# Nanobody mutations against a CBS domain-containing protein

The target was a CBS domain-containing protein from Actinomycetota.

Target sequence: MATIGDVMTKDVVTLSSDSTVSDAAQVMVQGGFGSVIVVHGRILLGILTERDVLRAAASEEDLRSASVERWMTPDPDTSGPDLDTEEAAGLMLSRGYRHLPVVVDGDLVGMASLRDVLSARIARR

Starting nanobody, numbered sequentially along the chain: QVQLVESGGGLVQAGGSLRLSCAASGFTMHIILEAWFRRAPGKEREFVAAIDFDDEGTFYTDSVKGRFTISRDHAKNTVSLQMNSLRPEDTAVYYCAADVSDGDSEDPERYWGQGTRVTVSA

Predicted structure:
């Protein structure tokens, strides 16, 4: 039975909490990502999405000085690595989560996308 | 934009069957997933079934596994939910939802239909 730990991306693209929204936008464009995880060291602080970048831009704030910490969604729901992918799919689909950060003892260890979780279920026999 | 219209709801006795349909119009080529949700009286909306448009993989909540089948008709832009062995606890308003990707973003927008009522009598 596959777990979140089996399907997650371990090389998670992150930004430090003192990064700017402009920094986040550059990372998203260069990597083709719709969101980035905001951390302090290894500790998960929040998630910043393209929609958050748009909200910041619409506020007329200078994105080159705007804090990712101000505009991010703080304290997102997370999972441990042992959560079964079938349960993870149900949770993500019910709550509308497209991404689920994976933590162990407060440390960010990975991230699973809804696609990763759904693909693991399809591959099951 | 995407518009979703559910049909096929009604009154049925326990043990019976119904087939719900969700017809999609508008920007349908950008739909990446469709799902059915339901809301029973006095309860929150809950996930029922989904189909991924990339590989047509299907997913079901535990209470409907083996009884419900979600399927897709590409030619008609329709997703159906075949509901067999219906129980009174399946009574709810059933909603179709579609996740739409606009370009390369992994942040799709979810659209909802208006719902179709299913009542299962004892």
């Amino acid at each position: 039975m596959a777990t979140i730990g089996d399907v997650m991306t371990k090389d998670v693209v992150t930004l430090s909490s003192d990064s700017t929204v402009s920094d986040a936008a550059q990372v998203m464009v260069q990597g083709g990502f719709g969101s980035v995880i905001v951390v302090h060291g290894r500790i998960l602080l929040g998630i910043l999405t393209e929609r958050d970048v748009l909200r910041a831009a619409a506020s007329e704030e200078d994105l080159r000085s705007a804090s990712v910490e101000r505009w991010m969604t703080p304290d997102p729901d997370t999972s441990g690595p042992d959560l079964d992918t079938e349960e993870a799919a149900g949770l993500m689909l019910s709550r509308g989560y497209r991404h689920l950060p994976v933590v162990v003892d407060g440390d960010l260890v990975g991230m699973a996308s809804l696609r990763d979780v759904l693909s693991a279920r399809i591959a099951r026999r | 934009q995407v518009q979703l219209v559910e049909s096929g709801g009604g009154l049925v006795q326990a043990g019976g069957s119904l087939r719900l349909s969700c017809a999609a119009s508008g920007f349908t080529m950008h739909i990446i997933l469709e799902a059915w949700f339901r809301r029973a009286p006095g309860k929150e909306r809950e996930f029922v079934a989904a189909i991924d448009f990339d590989d047509e993989g299907t997913f079901y909540t535990d209470s409907v596994k083996g009884r419900f089948t979600i399927s897709r008709d590409h030619a008609k832009n329709t997703v159906s939910l075949q509901m067999n062995s219906l129980r009174p606890e399946d009574t709810a308003v059933y909603y179709c939802a579609a996740d739409v990707s606009d370009g390369d973003s992994e942040d799709p927008e979810r659209y909802w239909g208006q719902g179709t009522r299913v009542t299962v009598s004892a």

Every statement about binding rests on a prediction, and all structures and outcomes were computed rather than measured.

## D102E and D107R

The first design changed two CDR3 aspartates, neither of which had assignable contacts because the starting nanobody could not be placed reliably on the target. Predicted binding went down. Lengthening one acid and reversing the charge of the other left the placement uncertain, and the starting sequence remained the current lead.

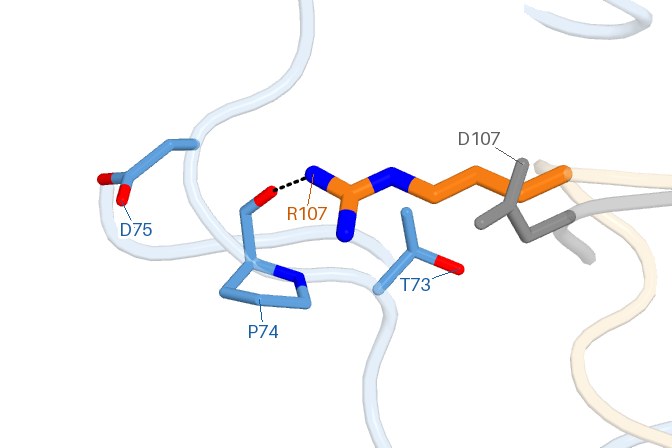
D107R is shown near target Thr73, Pro74 and Asp75, with the old side chain gray, the new one orange and target residues blue. In every panel, a dashed line is a polar contact in that particular model; the text counts only contacts that most of the models share.

## E106M and D107E

Binder Glu106 and Asp107, CDR3 neighbors without known partners, became methionine and glutamate. The prediction placed this design below the current lead. No dependable binding arrangement emerged to explain the decline.

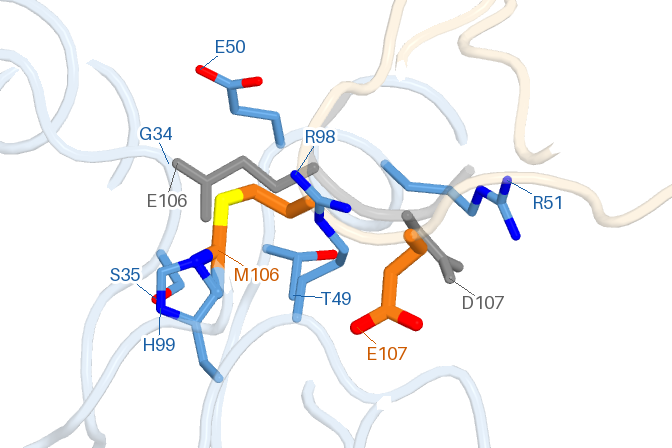
E106M and D107E are shown with target residues including Arg51, Arg98 and His99.

## D55W, F59E, S105K and P108D

This design altered Asp55 and Phe59 in CDR2 and Ser105 and Pro108 in CDR3, all without defined contacts. The set appeared detrimental to predicted binding. Each mutation changed a charge, but the complex stayed too uncertain to implicate any one.

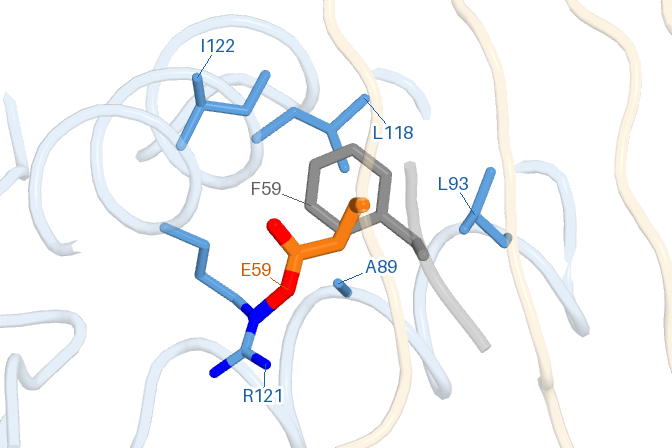
F59E is shown with target Ala89, Leu93, Leu118, Arg121 and Ile122.

## R110Y

Arg110, late in CDR3 and without an established partner, became tyrosine. With R110Y in place, modelled binding was weaker than for the current lead. This exchange of a positive charge for an aromatic ring did not by itself settle the binder on the target.

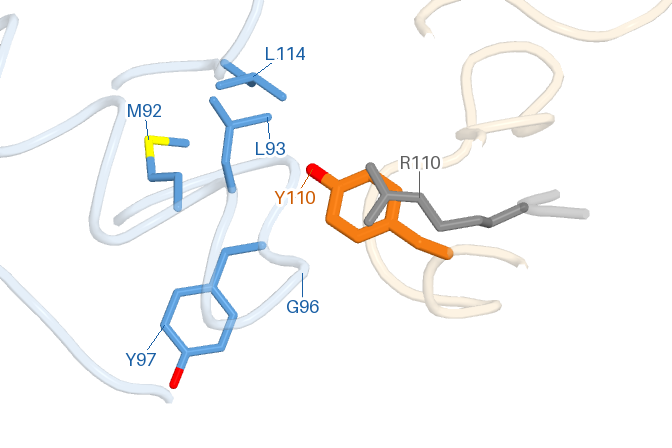
R110Y is shown with target Met92, Leu93, Gly96, Tyr97 and Leu114.

## L33F, G57A, F59L and E106R

These mutations covered Leu33 in CDR1, Gly57 and Phe59 in CDR2, and Glu106 in CDR3, whose contacts were unresolved. The computed result was a fall in binding. No trustworthy contacts were available to explain it, and the starting sequence was kept.

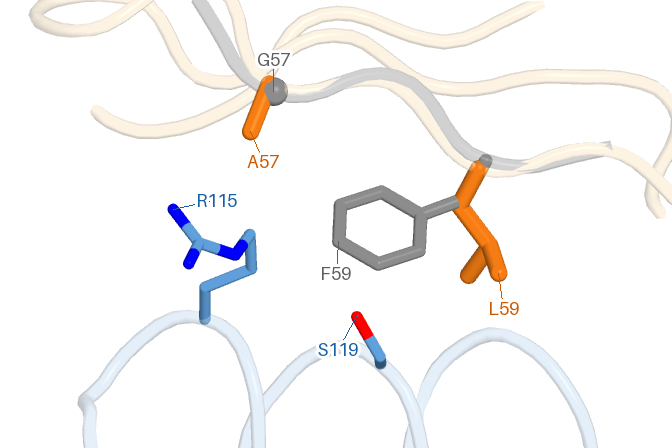
F59L and G57A are shown with target Arg115 and Ser119.

## E106D, D107R, P108L and R110Y

This design replaced Glu106, Asp107, Pro108 and Arg110, in a stretch of CDR3 with no defined partners. It ranked above the current lead in predicted binding, and all four mutations were carried forward.

The binder now took up a credible position. Its Asp106 formed a backbone-to-backbone hydrogen bond with target Arg98 and bonded to both the side chain and backbone of target His99. Binder Leu108 lay against target Leu93, Gly96, Arg98 and Leu114, pairing its backbone with that of Gly96. Binder Tyr110 hydrogen-bonded to the backbone of target Leu93, while binder Arg107 only grazed the target's Arg95 to Arg98 segment.

Replacing proline frees a backbone NH, and leucine suits a patch of other leucines, so P108L plausibly helped, although it was not tested alone. R110Y had been unfavorable by itself, so any benefit from it probably depended on its neighbors.

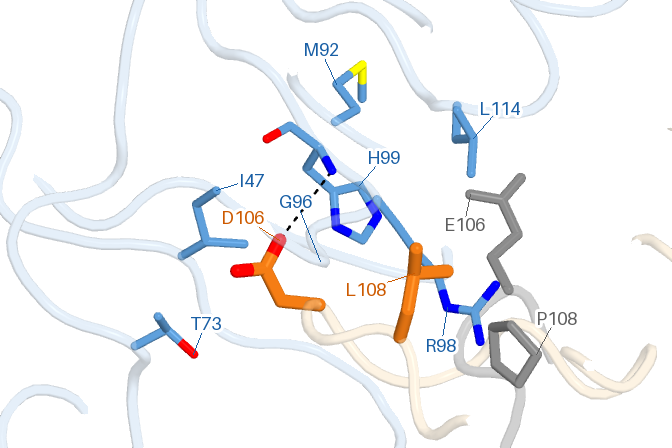
E106D and P108L are shown with target residues including Gly96, Arg98, His99 and Leu114.

## G57A and V100G

Gly57 in CDR2 had brushed target Arg121, and Val100 in CDR3 had brushed target Arg98. The pair of mutations appeared inconsequential for predicted binding and was not retained. Binder Ala57 rested against target Ile122, binder Gly100 made no lasting contact, and binder Ser101 gained a hydrogen bond to target Arg98. Greater loop flexibility may have offset these gains.

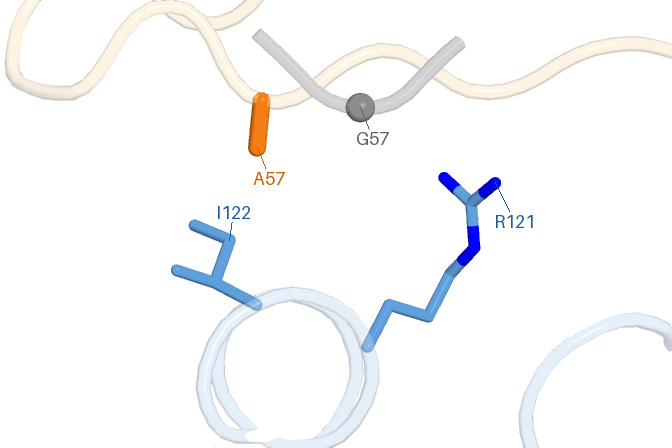
G57A is shown with target Arg121 and Ile122.

## L33V and D104G

Leu33 in CDR1 had packed against target Leu93. Asp104 in CDR3 had made backbone hydrogen bonds to target Thr49 and Arg51, but sat close to the like charge of target Glu50. With both mutations in place, predicted binding was stronger, and this design became the current lead.

Binder Val33 still touched target Leu93, and binder Gly104 kept the bond to target Thr49 but not to Arg51. Binder Leu108 gained contact with target Tyr97, while framework Phe47 lost contact with target Leu93. Relief of repulsion from target Glu50 was a likely reason, though the smaller residue at binder position 33 may also have contributed.

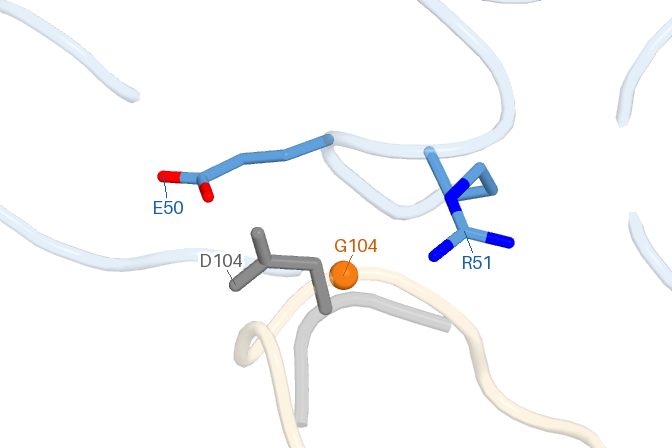
D104G is shown with target Glu50 and Arg51.

## D55T

Asp55 in CDR2 had made only marginal contact with target Leu118. The call for D55T was a rise in predicted binding, and the mutation joined the current lead.

Binder Thr55 packed against target Ile122. Elsewhere, binder Phe47 regained target Leu93, binder Asp54 packed against target Arg115, and framework Lys65 formed a salt bridge with target Glu86, although binder Phe59 lost target Leu93. A small, uncharged side chain with a methyl group probably suited this nonpolar surface better than a carboxylate.

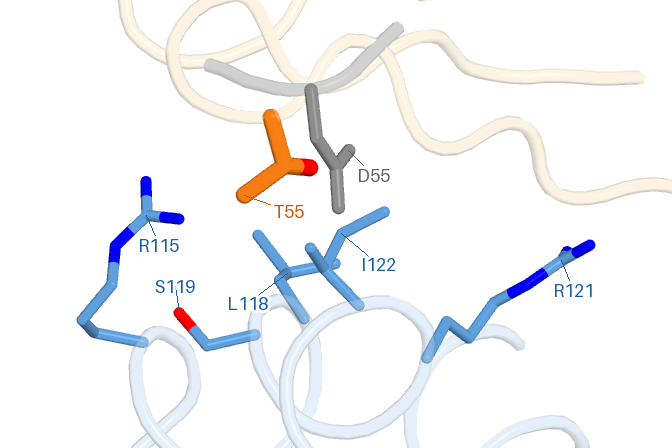
D55T is shown with target residues including Arg115, Leu118 and Ile122.

## D52V, G104S, L108E and Y110V

Asp52 in CDR2 had formed a salt bridge with target Arg115 and touched target Leu118. In CDR3, Gly104 had bonded to target Thr49, Leu108 had occupied the target patch around Leu93 and Leu114, and Tyr110 had bonded to the target backbone. The prediction placed this design far below the current lead.

The binder no longer had a reliable position. Removing a salt bridge and a hydrogen-bonding hydroxyl while putting a charge on a nonpolar patch could each have done harm, but their effects were not separable.

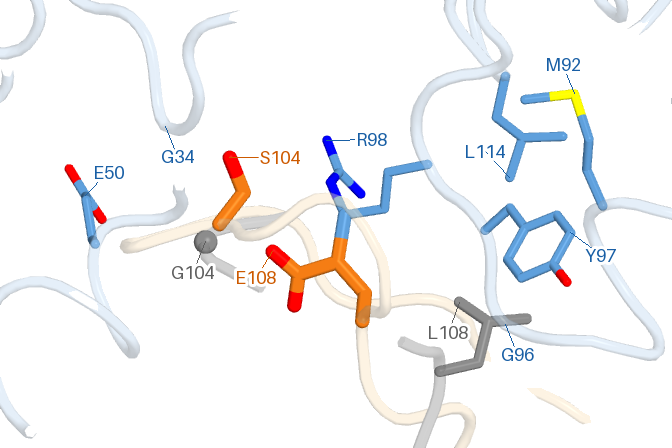
L108E and G104S are shown with target residues including Glu50, Gly96, Arg98 and Leu114.

## G104H and S105W

In CDR3, Gly104 had bonded through its backbone to target Thr49, while Ser105 had touched target Arg51 and made a backbone bond to target Arg98. Enlarging both appeared detrimental to modelled binding.

The backbone of binder His104 bonded to target Arg98, and binder Trp105 lay against target Gly34, Ser35 and His99, with a backbone bond to the last. However, binder Asp106 lost its bonds to target His99, and binder Leu108 lost target Tyr97. The bulky rings probably shifted the loop out of a better fit.

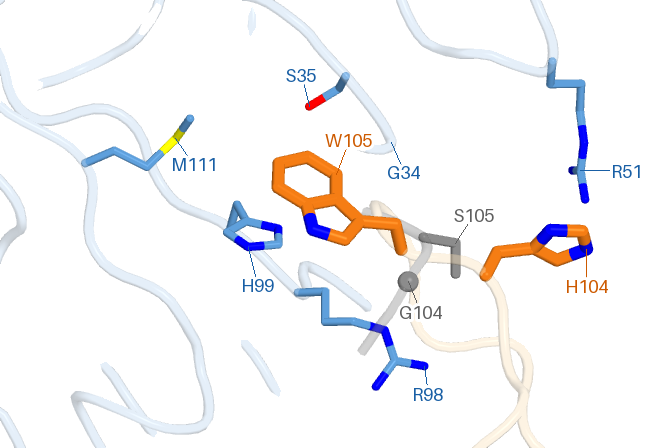
S105W and G104H are shown with target residues including Gly34, Ser35, Arg98 and His99.

## H30D and S101Y

His30 in CDR1 had no persistent contact, whereas Ser101 in CDR3 had hydrogen-bonded to target Arg98. With these mutations in place, expected binding was about the same as for the current lead, which was kept. Neither new residue engaged the target steadily, and binder Gly104 lost its bond to target Thr49. The contacts did not explain why these losses were tolerated.

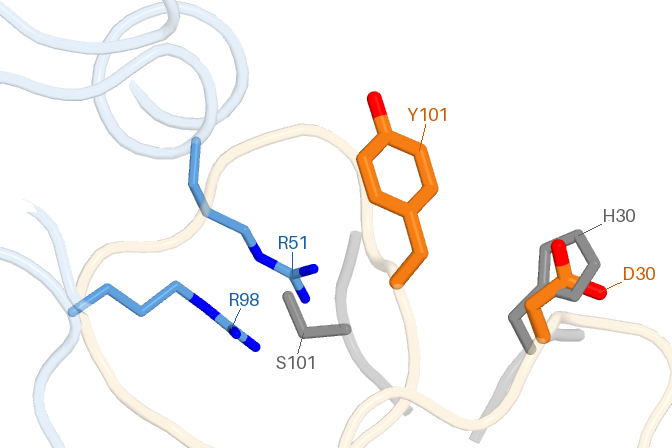
S101Y and H30D are shown with target Arg51 and Arg98.

## D52W and G103W

Asp52 in CDR2 had paired with target Arg115 and touched target Leu118, while Gly103 in CDR3 had no steady partner. The computed result was a drop in binding.

Binder Trp52 packed against target Leu118 and Ile122, and binder Trp103 against target Arg98 and Arg115. Binder positions 52 and 54 both lost their salt bridges to target Arg115, and binder Leu108 lost target Tyr97. The added aromatic surface apparently did not make up for the lost charge pairing.

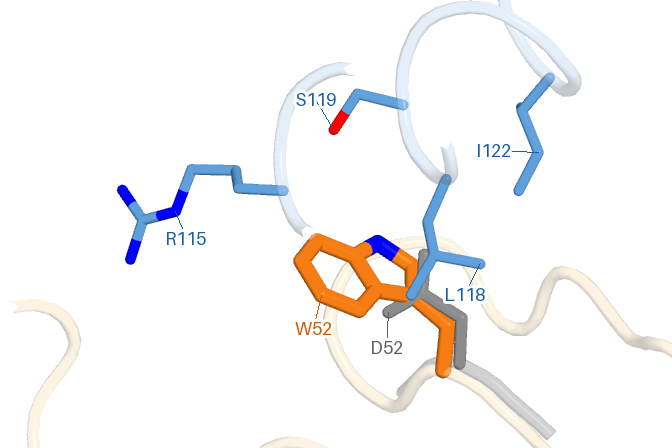
D52W is shown with target Arg115, Leu118, Ser119 and Ile122.

## D99V and S101Y

Both CDR3 residues had engaged target Arg98, Asp99 through a salt bridge and Ser101 through a hydrogen bond. The prediction ranked this design above the current lead, and both mutations were carried forward.

Binder Tyr101 now lay against target Arg98, and binder Val99 just reached target Leu93. Binder Arg107 gained a bond to the backbone of target Arg95 and packing against target Gly96, and the backbone of framework Tyr60 bonded to target Glu86. Binder Phe37 lost target Ser94, and binder Asp106 lost its bond to the backbone of target His99.

An aromatic ring can pack favorably against arginine, which may have compensated for the salt bridge. Because S101Y had brought no predicted gain alongside H30D, Val99 may have helped the tyrosine and the surrounding loop to settle.

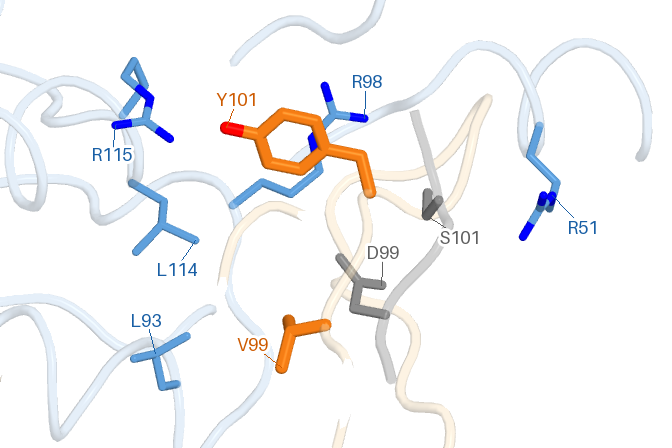
S101Y and D99V are shown with target residues including Leu93 and Arg98.

## F59L, G103I, R107L and Y110S

Phe59 in CDR2 had covered Glu86, Ala89 and Leu118 on the target's helices. In CDR3, the Gly103 backbone had bonded to target Arg51, Arg107 to the backbone of target Arg95, and Tyr110 to the backbones of target Leu93 and Gly96. The set appeared severely detrimental to predicted binding.

No dependable complex remained. Leucine cannot make arginine's side-chain hydrogen bonds, serine lacks tyrosine's reach, and isoleucine restricts a backbone more than glycine does. Any of these, or the loss of the binder's Phe59 ring, could have contributed.

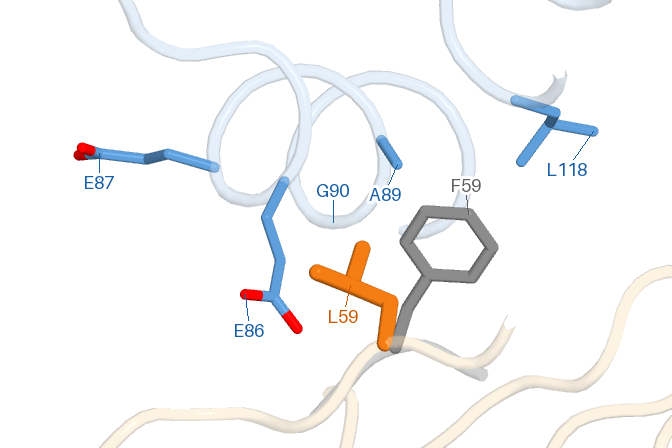
F59L is shown with target residues including Glu86, Ala89 and Leu118.

## M29F and E56G

Neither Met29 in CDR1 nor Glu56 in CDR2 had a lasting target contact. With both replaced, modelled binding was about level with the current lead, which stayed unchanged. Binder Phe29 found no steady partner, binder Gly56 skimmed target Ala123, and binder Lys65 added packing against target Glu86. Both mutated positions seemed peripheral.

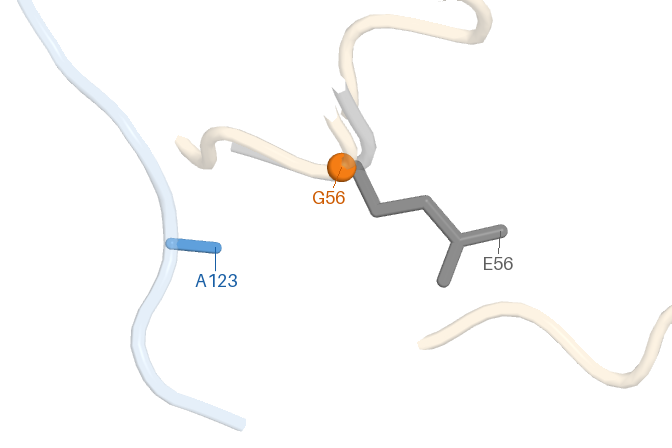
E56G is shown with target Ala123.

## Y101E and D102E

In CDR3, Tyr101 had rested against target Arg98, and Asp102 had formed a salt bridge with target Arg51. The call for this pair was a decline in predicted binding.

Binder Glu101 packed against and formed a salt bridge with target Arg98, and binder Glu102 kept the bridge to target Arg51. Binder Lys65 and Val99 also gained packing. However, binder Asp54 lost its packing and salt bridge with target Arg115, and binder Asp52 lost target Leu118. The new charge pair apparently did not outweigh the missing ring and the loosening of CDR2.

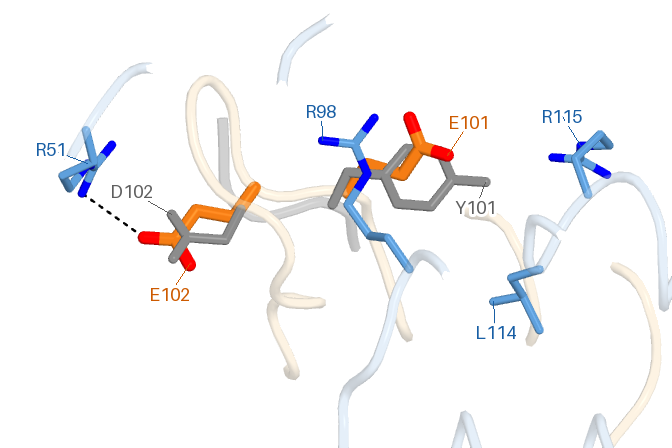
Y101E and D102E are shown with target Arg51, Arg98, Leu114 and Arg115.

## The resulting design and the target's preferences

The best design came from the D99V and S101Y step and also carried L33V, D55T, D104G, E106D, D107R, P108L and R110Y. Its predicted binding was far better than that of the start, and its interface was modelled with moderate confidence.

Final sequence: QVQLVESGGGLVQAGGSLRLSCAASGFTMHIIVEAWFRRAPGKEREFVAAIDFDTEGTFYTDSVKGRFTISRDHAKNTVSLQMNSLRPEDTAVYYCAAVVYDGGSDRLEYYWGQGTRVTVSA

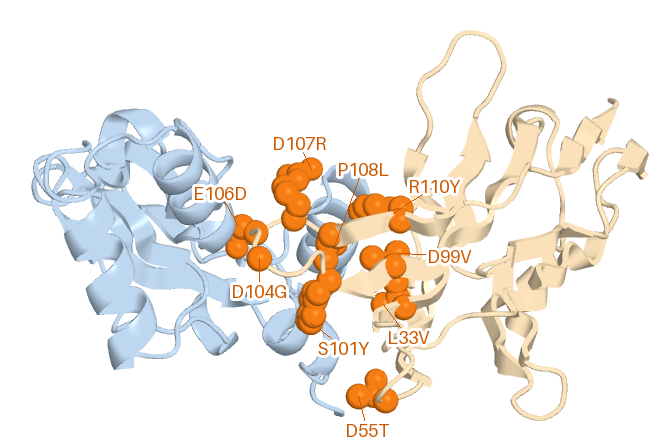
The whole final complex is shown with the target pale blue, the binder pale orange and the side chains that differ from the start as orange spheres.

The predictions favored a CDR3 that followed the target's Gly96 to Arg98 loop and its flanks. On the binder, this meant nonpolar Leu108 against target Leu93 and Leu114, hydrogen-bonding side chains at Asp106, Arg107 and Tyr110, and aromatic Tyr101, accompanied by Val99, against target Arg98. Small residues at binder positions 103 to 105 supplied backbone hydrogen bonds.

Around this loop, the favored design paired binder Asp52 and Asp54 with target Arg115, binder Asp102 with target Arg51, and binder Lys65 with target Glu86. The binder's nonpolar Val33, Phe47 and Phe59 covered the target helices, and threonine was preferred to aspartate at binder position 55, the only gain traced to a single mutation.

The predictions disfavored designs that placed an acid beside target Glu50, crowded binder positions 103 to 105, charged position 108, shortened Tyr110 or gave up the salt bridges to target Arg115. These cautions came from combined mutations, so each was an inference. New contacts were generally not favored when they displaced the existing hydrogen bonds to target His99 or the charge pairs in CDR2.